Client: The target is the transcription regulator AsnC/Lrp ligand binding domain-containing protein from Candidatus Lokiarchaeota.

Target sequence: MEKIKMSTQDKVVAFILLVTDSVATQQIFHDVKKMDKVKEAHMIYGDYDLIIKVELNNLQEMTAFMMQLRKDFAVKKSSTLITLSEGNSS

Starting antibody Fv: VH: EVQLVESGGVVVQPGGSLRLSCAASGFTFSDQSMSWVRQAPGKGLEWVSLIARSGINSYYADSVKGRFTISRDNSKNSLYLQMSSLRAEDTALYYCASTPSYLYRGSPYEKDVWGKGTTVTVSS VL: DIQMTQSPSSLSASVGDRVTITCQASQVILFLLNWYQQKPGKAPKLLIYDASNLYTGVPSRFSGSGSGTDFTFTISSLQPEDIATYYCQQSDEIPYTFGPGTKVDIK

Here is the predicted structure of the unmutated complex.
Amino acid sequence: MEKIKMSTQDKVVAFILLVTDSVATQQIFHDVKKMDKVKEAHMIYGDYDLIIKVELNNLQEMTAFMMQLRKDFAVKKSSTLITLSEGNSS
Amino acid sequence: EVQLVESGGVVVQPGGSLRLSCAASGFTFSDQSMSWVRQAPGKGLEWVSLIARSGINSYYADSVKGRFTISRDNSKNSLYLQMSSLRAEDTALYYCASTPSYLYRGSPYEKDVWGKGTTVTVSS
Amino acid sequence: DIQMTQSPSSLSASVGDRVTITCQASQVILFLLNWYQQKPGKAPKLLIYDASNLYTGVPSRFSGSGSGTDFTFTISSLQPEDIATYYCQQSDEIPYTFGPGTKVDIK
């Protein structure tokens, strides 16, 4: 089994699942769409209320994004799923 | 054309109360997190408080926590600071400012806007 | 709370000189560090955000670098209009503390 590698040229792609206050979910959904780093956003059913796809340059930026997201919004719970990349292939 | 204009700064006695206002124009106020930053005479900048763009989350420096309340009214493009139990060390020029946020880097909504400040003097 | 220090507290330099100001955080922070310029009698202006990024409309003679606890602000060629006090500010952890400022004058 080959190891999956991250290229220094590839962005970090993650899916963030959020539990939000039910009265704030639509406002948060509209606000996250204004963020250039957010590539997709969906209101969802289930254990979570929102899923967003983000593209960042590295894991340090992921930490900064999550910290600031929790400061700006009433987030009850979050789960971050970072995608794996196989590296550059030419 | 882009402006923040603070008002309400006056001389007050220790233990007194005061409400500062800040009016925004020329930009979309509801897109910005907003802060109060103060500067005592001859001193440096001190972060006082921040309120998120929705108005739901607010934060305070320890030196003002429990005494100051930040609020905003996006329909009036206005930011407020309610001050109580004022002390001599609260004497300062109070700036209203938009707060750059990492979340909005690379989008046209992020702005660095400061008012000229309003002076609060707490005189015993 | 994260305390910020700056060095030097003041300096005088000639037009055209390279000026370097340092800022130190009391604990490791992410890259979320800003540099502000405040001219006498004026409100602060953002110059550098997130340690090294130039804010829109800011001249390229201004730059920033650093990580962890140690951050550096540089004016590559000092100009007369750069007379000001320069503040670092961390935006990693509430409260978003400023450094004490560095006053820059022309000889």

Consultant: All structures and effects on binding here are computed predictions, not measurements.

Client: Numbering each chain sequentially, how does changing heavy-chain isoleucine 56 to serine affect the favourability of binding?

Consultant: It is predicted to go up. In CDR-H2, Ile56 only grazes target Ala24 and Ala74, while serine brushes target Asp72, Phe73 and Ala74. Such light contacts do not explain the gain. Ser56 enters the working design.

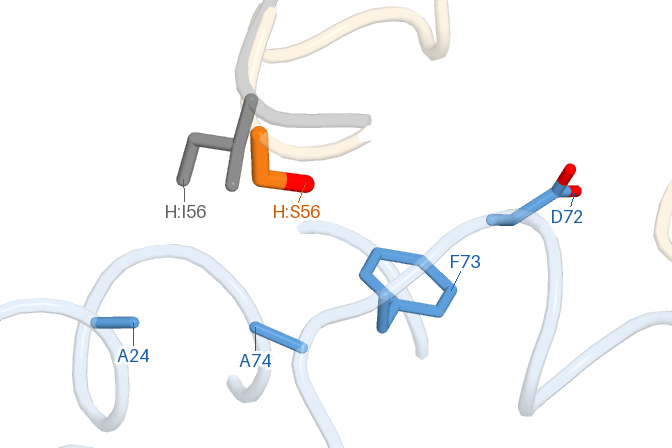
Heavy-chain isoleucine 56 (gray) to serine (orange), with target Ala24, Asp72, Phe73 and Ala74 in blue. Only one of the repeated predictions is pictured each time, with dashes for its possible hydrogen bonds; the text follows the consensus of the predictions, so the two can differ.

Client: Is affinity likely to rise or fall with heavy-chain tyrosine 104 to phenylalanine, heavy-chain serine 107 to proline and light-chain phenylalanine 31 to isoleucine?

Consultant: Likely to fall sharply. Heavy-chain Tyr104 rests on target Lys34 and Met35, and light-chain Phe31 on target Gln60, Glu61 and Ala64. The variant cannot be placed reliably. Proline may distort CDR-H3, or isoleucine cover less surface, but neither is tested alone.

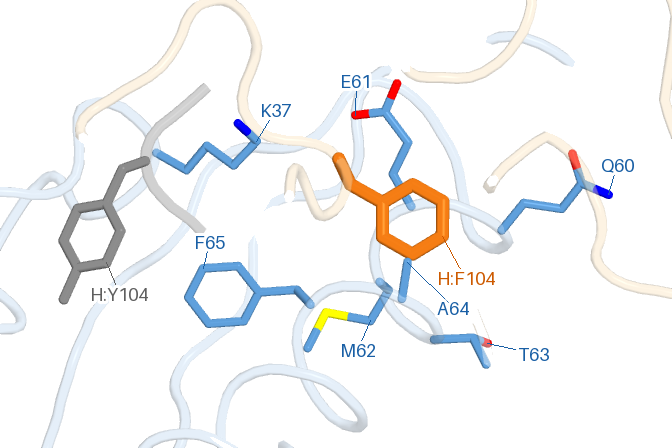
Heavy-chain tyrosine 104 to phenylalanine, overlaid on the earlier pose, with target Lys37, Glu61 and Phe65.

Client: Is binding lost with heavy-chain aspartate 31 to isoleucine and tyrosine 102 to phenylalanine?

Consultant: Yes, predicted binding declines steeply, and no dependable pose emerges. The substitutions remove the groups behind two polar contacts: heavy-chain Asp31's salt bridge to target Lys34 and Tyr102's hydrogen bond to target Glu61. Either loss could matter.

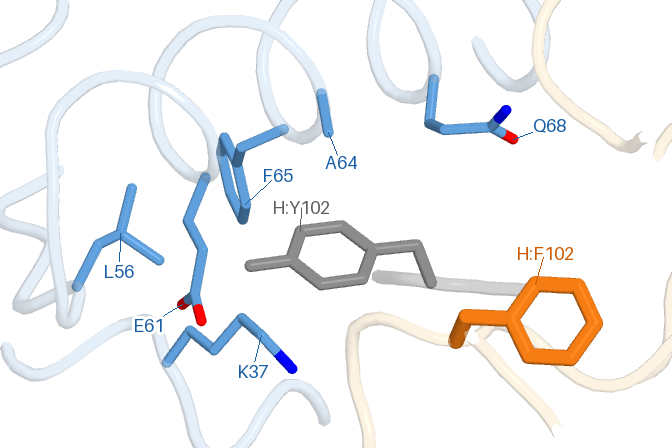
Heavy-chain tyrosine 102 to phenylalanine, overlaid on the earlier pose, with target Lys37, Glu61 and Phe65.

Client: What is your verdict on heavy-chain leucine 103 to histidine with light-chain leucine 30 to phenylalanine?

Consultant: Very unfavourable; modelled binding drops and the pose becomes uncertain. Leu103 in CDR-H3 nestles among target Met35, Phe65, Gln68, Leu69 and Asp72. Polar histidine probably suits this largely greasy pocket poorly, though a ring replacing light-chain Leu30 might also crowd target Thr63 and Ala64.

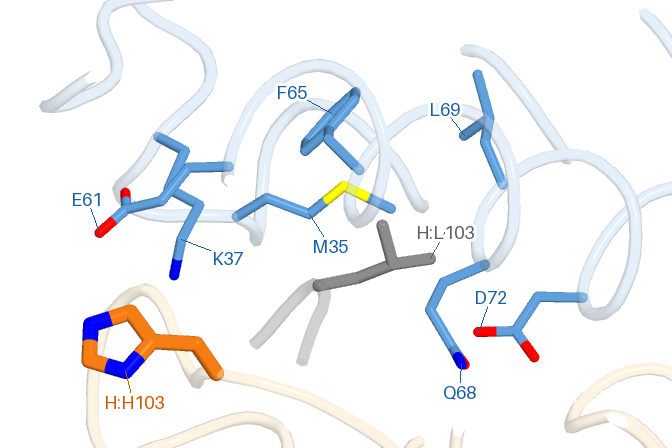
Heavy-chain leucine 103 to histidine, overlaid on the earlier pose, with target Met35, Phe65 and Leu69.

Client: Would the antibody lose grip with heavy-chain tyrosine 102 to glutamate?

Consultant: Yes, its grip is expected to loosen greatly, with no trustworthy pose. Tyrosine lies against target Lys37, Glu61, Ala64 and Phe65. Glutamate gives up that aromatic surface and would probably repel target Glu61.

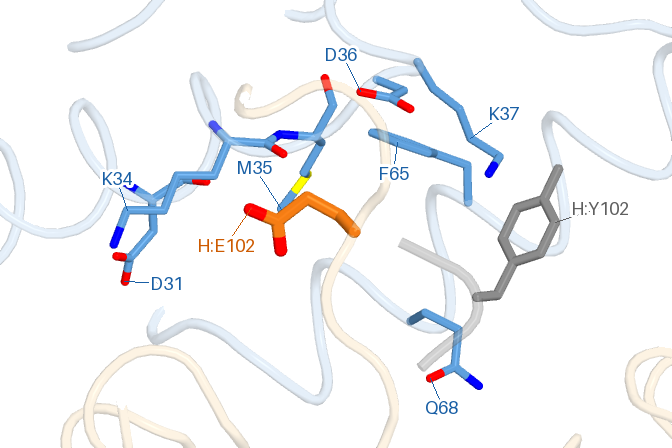
Heavy-chain tyrosine 102 to glutamate, overlaid on the earlier pose, with target Met35, Lys37 and Phe65.

Client: Does heavy-chain tyrosine 102 to tryptophan plus tyrosine 104 to phenylalanine make a stronger binder than the working design?

Consultant: No, it is predicted to be about equivalent, so neither is kept. Trp102 retains tyrosine's packing and the backbone hydrogen bond to target Lys37, but loses the bond to target Glu61. Phe104 still covers target Lys34 and Met35. In this pairing, both hydroxyls seem dispensable.

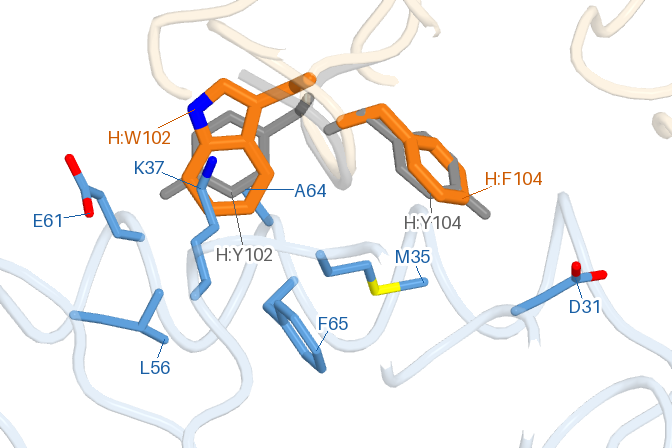
Heavy-chain tyrosine 102 to tryptophan and tyrosine 104 to phenylalanine, with target Met35, Lys37, Glu61 and Phe65.

Client: How does binding respond to heavy-chain tyrosine 104 to phenylalanine with light-chain aspartate 92 to glutamate?

Consultant: Its computed favourability goes up, and both join the working design. Phe104 keeps tyrosine's contacts. In CDR-L3, Glu92 preserves the backbone hydrogen bond to target Lys71 and now reaches target Met67. Its extra length may help, though the trial does not separate the substitutions.

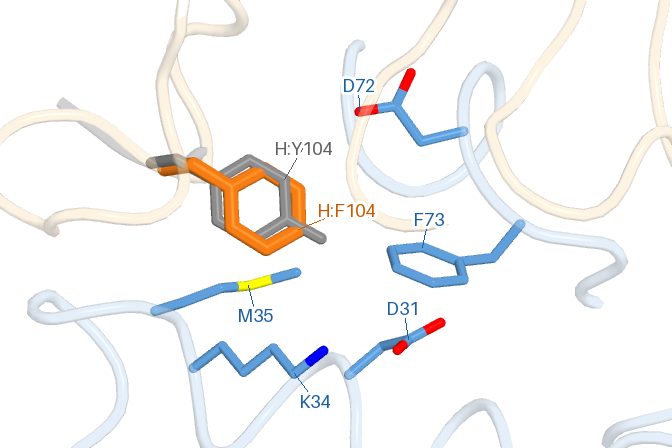
Heavy-chain tyrosine 104 to phenylalanine, with target Lys34 and Met35.

Client: Would heavy-chain serine 33 to asparagine, heavy-chain tyrosine 102 to tryptophan and light-chain tyrosine 96 to glutamate gain or lose affinity?

Consultant: A gain is predicted, and all three are carried forward. Two marginal contacts become specific: Asn33 in CDR-H1 hydrogen-bonds to target Asp72, and Glu96 in CDR-L3 forms a salt bridge with target Lys71. Trp102 packs as tyrosine does, while light-chain backbone bonds to target Gln68 and Lys71 rearrange. Partnering two adjacent target charges plausibly helps, but the credit belongs to the set.

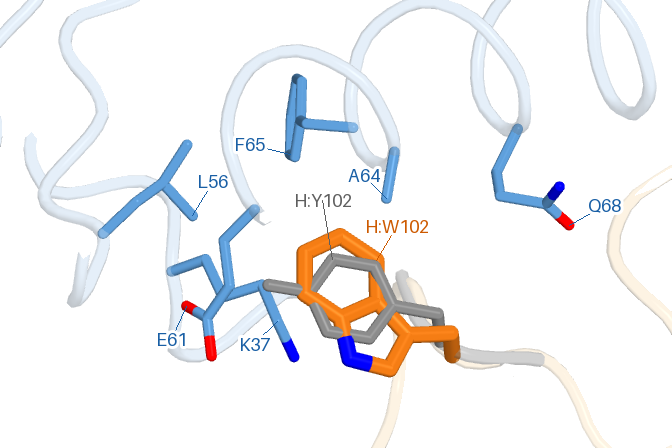
Heavy-chain tyrosine 102 to tryptophan, with target Lys37, Glu61, Ala64 and Phe65.

Client: Is binding lost with heavy-chain asparagine 57 to methionine, light-chain leucine 30 to valine and light-chain serine 91 to aspartate?

Consultant: Yes, predicted binding declines. Asn57 hydrogen-bonds to the backbone of target Arg70, Lys71 and Phe73, whereas methionine merely leans on target Phe73 and Ala74. The shorter Val30 keeps target Gln60 but loses Thr63 and Ala64. Asp91 retains serine's backbone bond to target Lys71, so the other two look likelier causes.

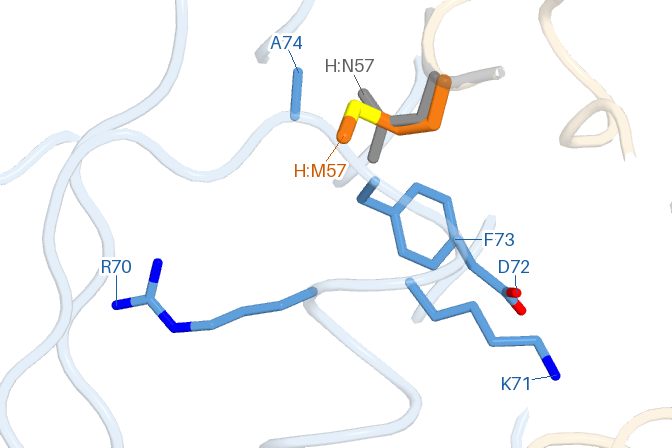
Heavy-chain asparagine 57 to methionine, with target Arg70, Lys71, Phe73 and Ala74.

Client: How do you judge heavy-chain arginine 53 to asparagine with arginine 105 to tryptophan?

Consultant: Strongly unfavourable for predicted binding, with no settled pose. Arg53 lies against target Phe73 and forms a salt bridge with target Asp31, which neutral asparagine cannot replace. Arg105 only skims target Asp36 and Lys37, but tryptophan there could disturb CDR-H3.

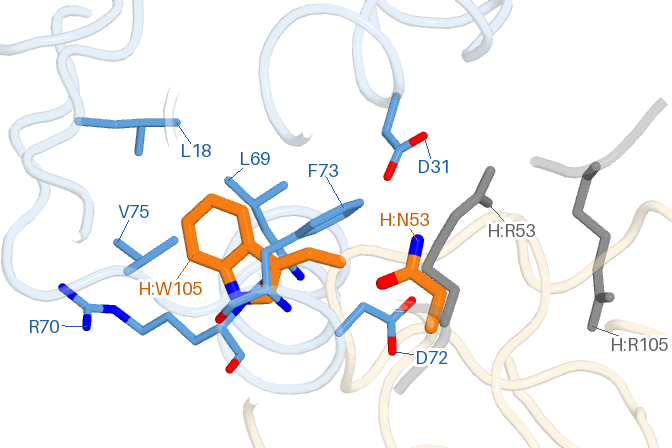
Heavy-chain arginine 53 to asparagine and arginine 105 to tryptophan, overlaid on the earlier pose, with target Asp31 and Phe73.

Client: Would light-chain leucine 30 to tyrosine and isoleucine 94 to tryptophan loosen the grip?

Consultant: Yes, the modelled grip loosens greatly. Tyr30 trades target Ala64 for Met67, and Trp94 stays against target Lys71. Farther away, heavy-chain Ala52, Arg53 and Asn57 each lose a contact, suggesting that the larger rings shift how the antibody sits.

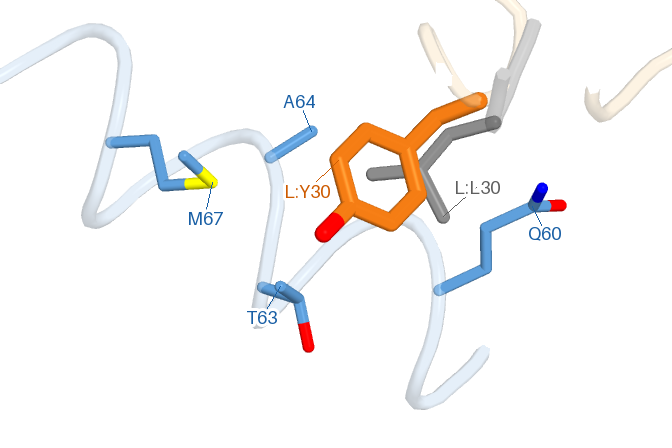
Light-chain leucine 30 to tyrosine, with target Gln60, Thr63, Ala64 and Met67.

Client: Does heavy-chain tryptophan 102 to methionine give a stronger binder than the working design?

Consultant: No, it is predicted to be weaker. Methionine touches target Ala64, Phe65 and Gln68 but loses target Lys37 and Glu61, including the backbone bond to Lys37. A broad ring apparently spans this site better.

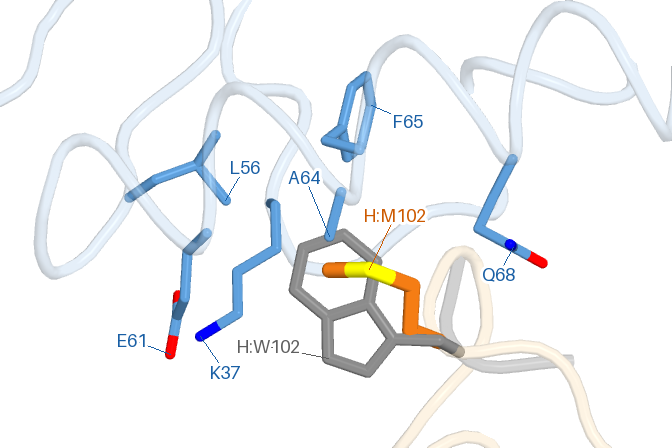
Heavy-chain tryptophan 102 to methionine, with target Lys37, Glu61, Phe65 and Gln68.

Client: How is binding affected by heavy-chain serine 56 to tryptophan, serine 58 to threonine and tryptophan 102 to leucine?

Consultant: Its computed favourability goes far down. Trp56 gains packing against target Val23, Ala24 and Ala74, while position 58 makes no lasting contact either way. Leu102 reaches only target Ala64 and Gln68. That echoes methionine's shortfall, although bulk at position 56 may also hurt.

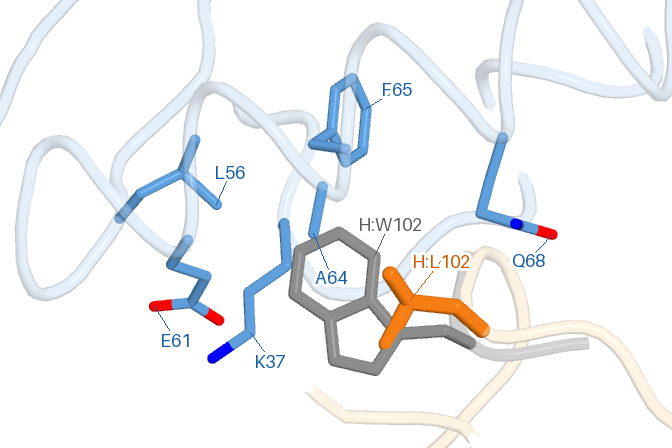
Heavy-chain tryptophan 102 to leucine, with target Lys37, Ala64 and Gln68.

Client: Is heavy-chain serine 107 to asparagine likely to gain or lose affinity?

Consultant: Likely neither; predicted affinity holds, and serine stays. Both side chains only graze target Lys34, as befits a peripheral position.

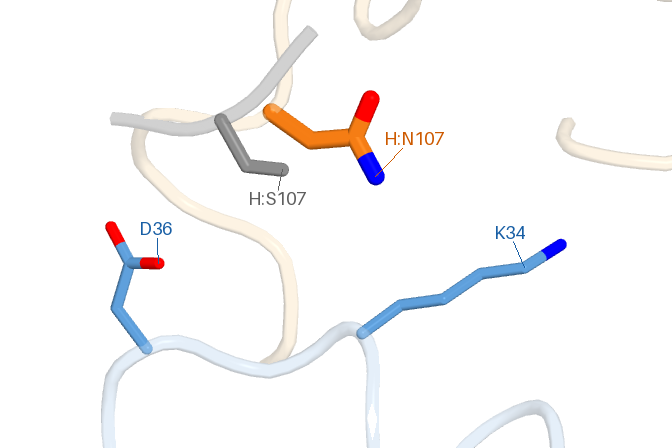
Heavy-chain serine 107 to asparagine, with target Lys34 and Asp36.

Client: Is binding lost with heavy-chain tyrosine 59 to tryptophan?

Consultant: Yes, it is expected to decline. Both rings rest on target Lys71, but only tyrosine hydrogen-bonds to its backbone, so this CDR-H2 hydroxyl probably matters.

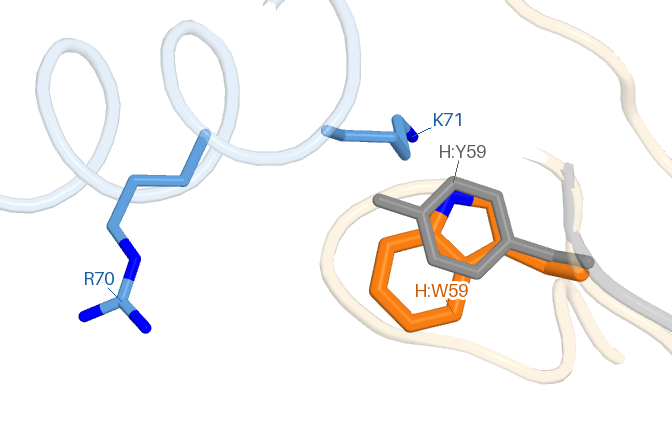
Heavy-chain tyrosine 59 to tryptophan, with target Arg70 and Lys71.

Client: Which design is best overall?

Consultant: The one carrying heavy-chain Asn33, Ser56, Trp102 and Phe104 with light-chain Glu92 and Glu96. It is predicted to bind far better than the start, with a confidently modelled interface.

Its sequence: VH: EVQLVESGGVVVQPGGSLRLSCAASGFTFSDQNMSWVRQAPGKGLEWVSLIARSGSNSYYADSVKGRFTISRDNSKNSLYLQMSSLRAEDTALYYCASTPSWLFRGSPYEKDVWGKGTTVTVSS VL: DIQMTQSPSSLSASVGDRVTITCQASQVILFLLNWYQQKPGKAPKLLIYDASNLYTGVPSRFSGSGSGTDFTFTISSLQPEDIATYYCQQSEEIPETFGPGTKVDIK

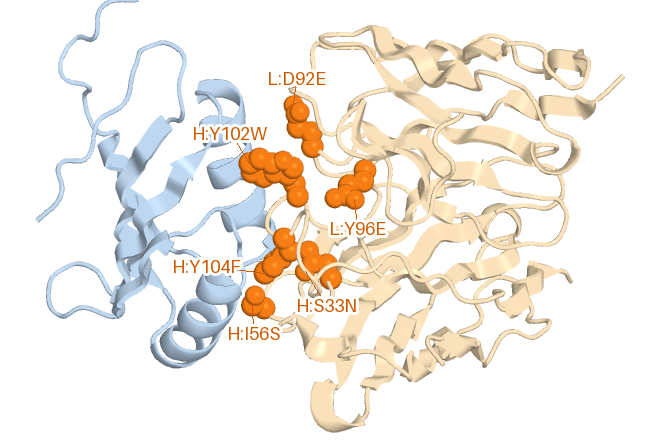
The whole complex, with the target pale blue, the antibody pale orange and substituted side chains as orange spheres.

Client: What does this target want from a binder?

Consultant: The predictions favour a hydrophobic CDR-H3 centre: tryptophan or tyrosine at heavy-chain 102, leucine at 103 and an aromatic ring at 104, together covering target Met35, Ala64, Phe65 and their neighbours. Around it they favour polar partners: light-chain Glu96 for target Lys71, heavy-chain Asn33 for target Asp72, heavy-chain Asp31 and Arg53 for salt bridges, and heavy-chain Asn57 and Tyr59 for the target backbone.

They most clearly disfavour glutamate or methionine at heavy-chain 102 and tryptophan at heavy-chain 59. Combined trials also caution against histidine at heavy-chain 103 and large rings at light-chain 30 and 94.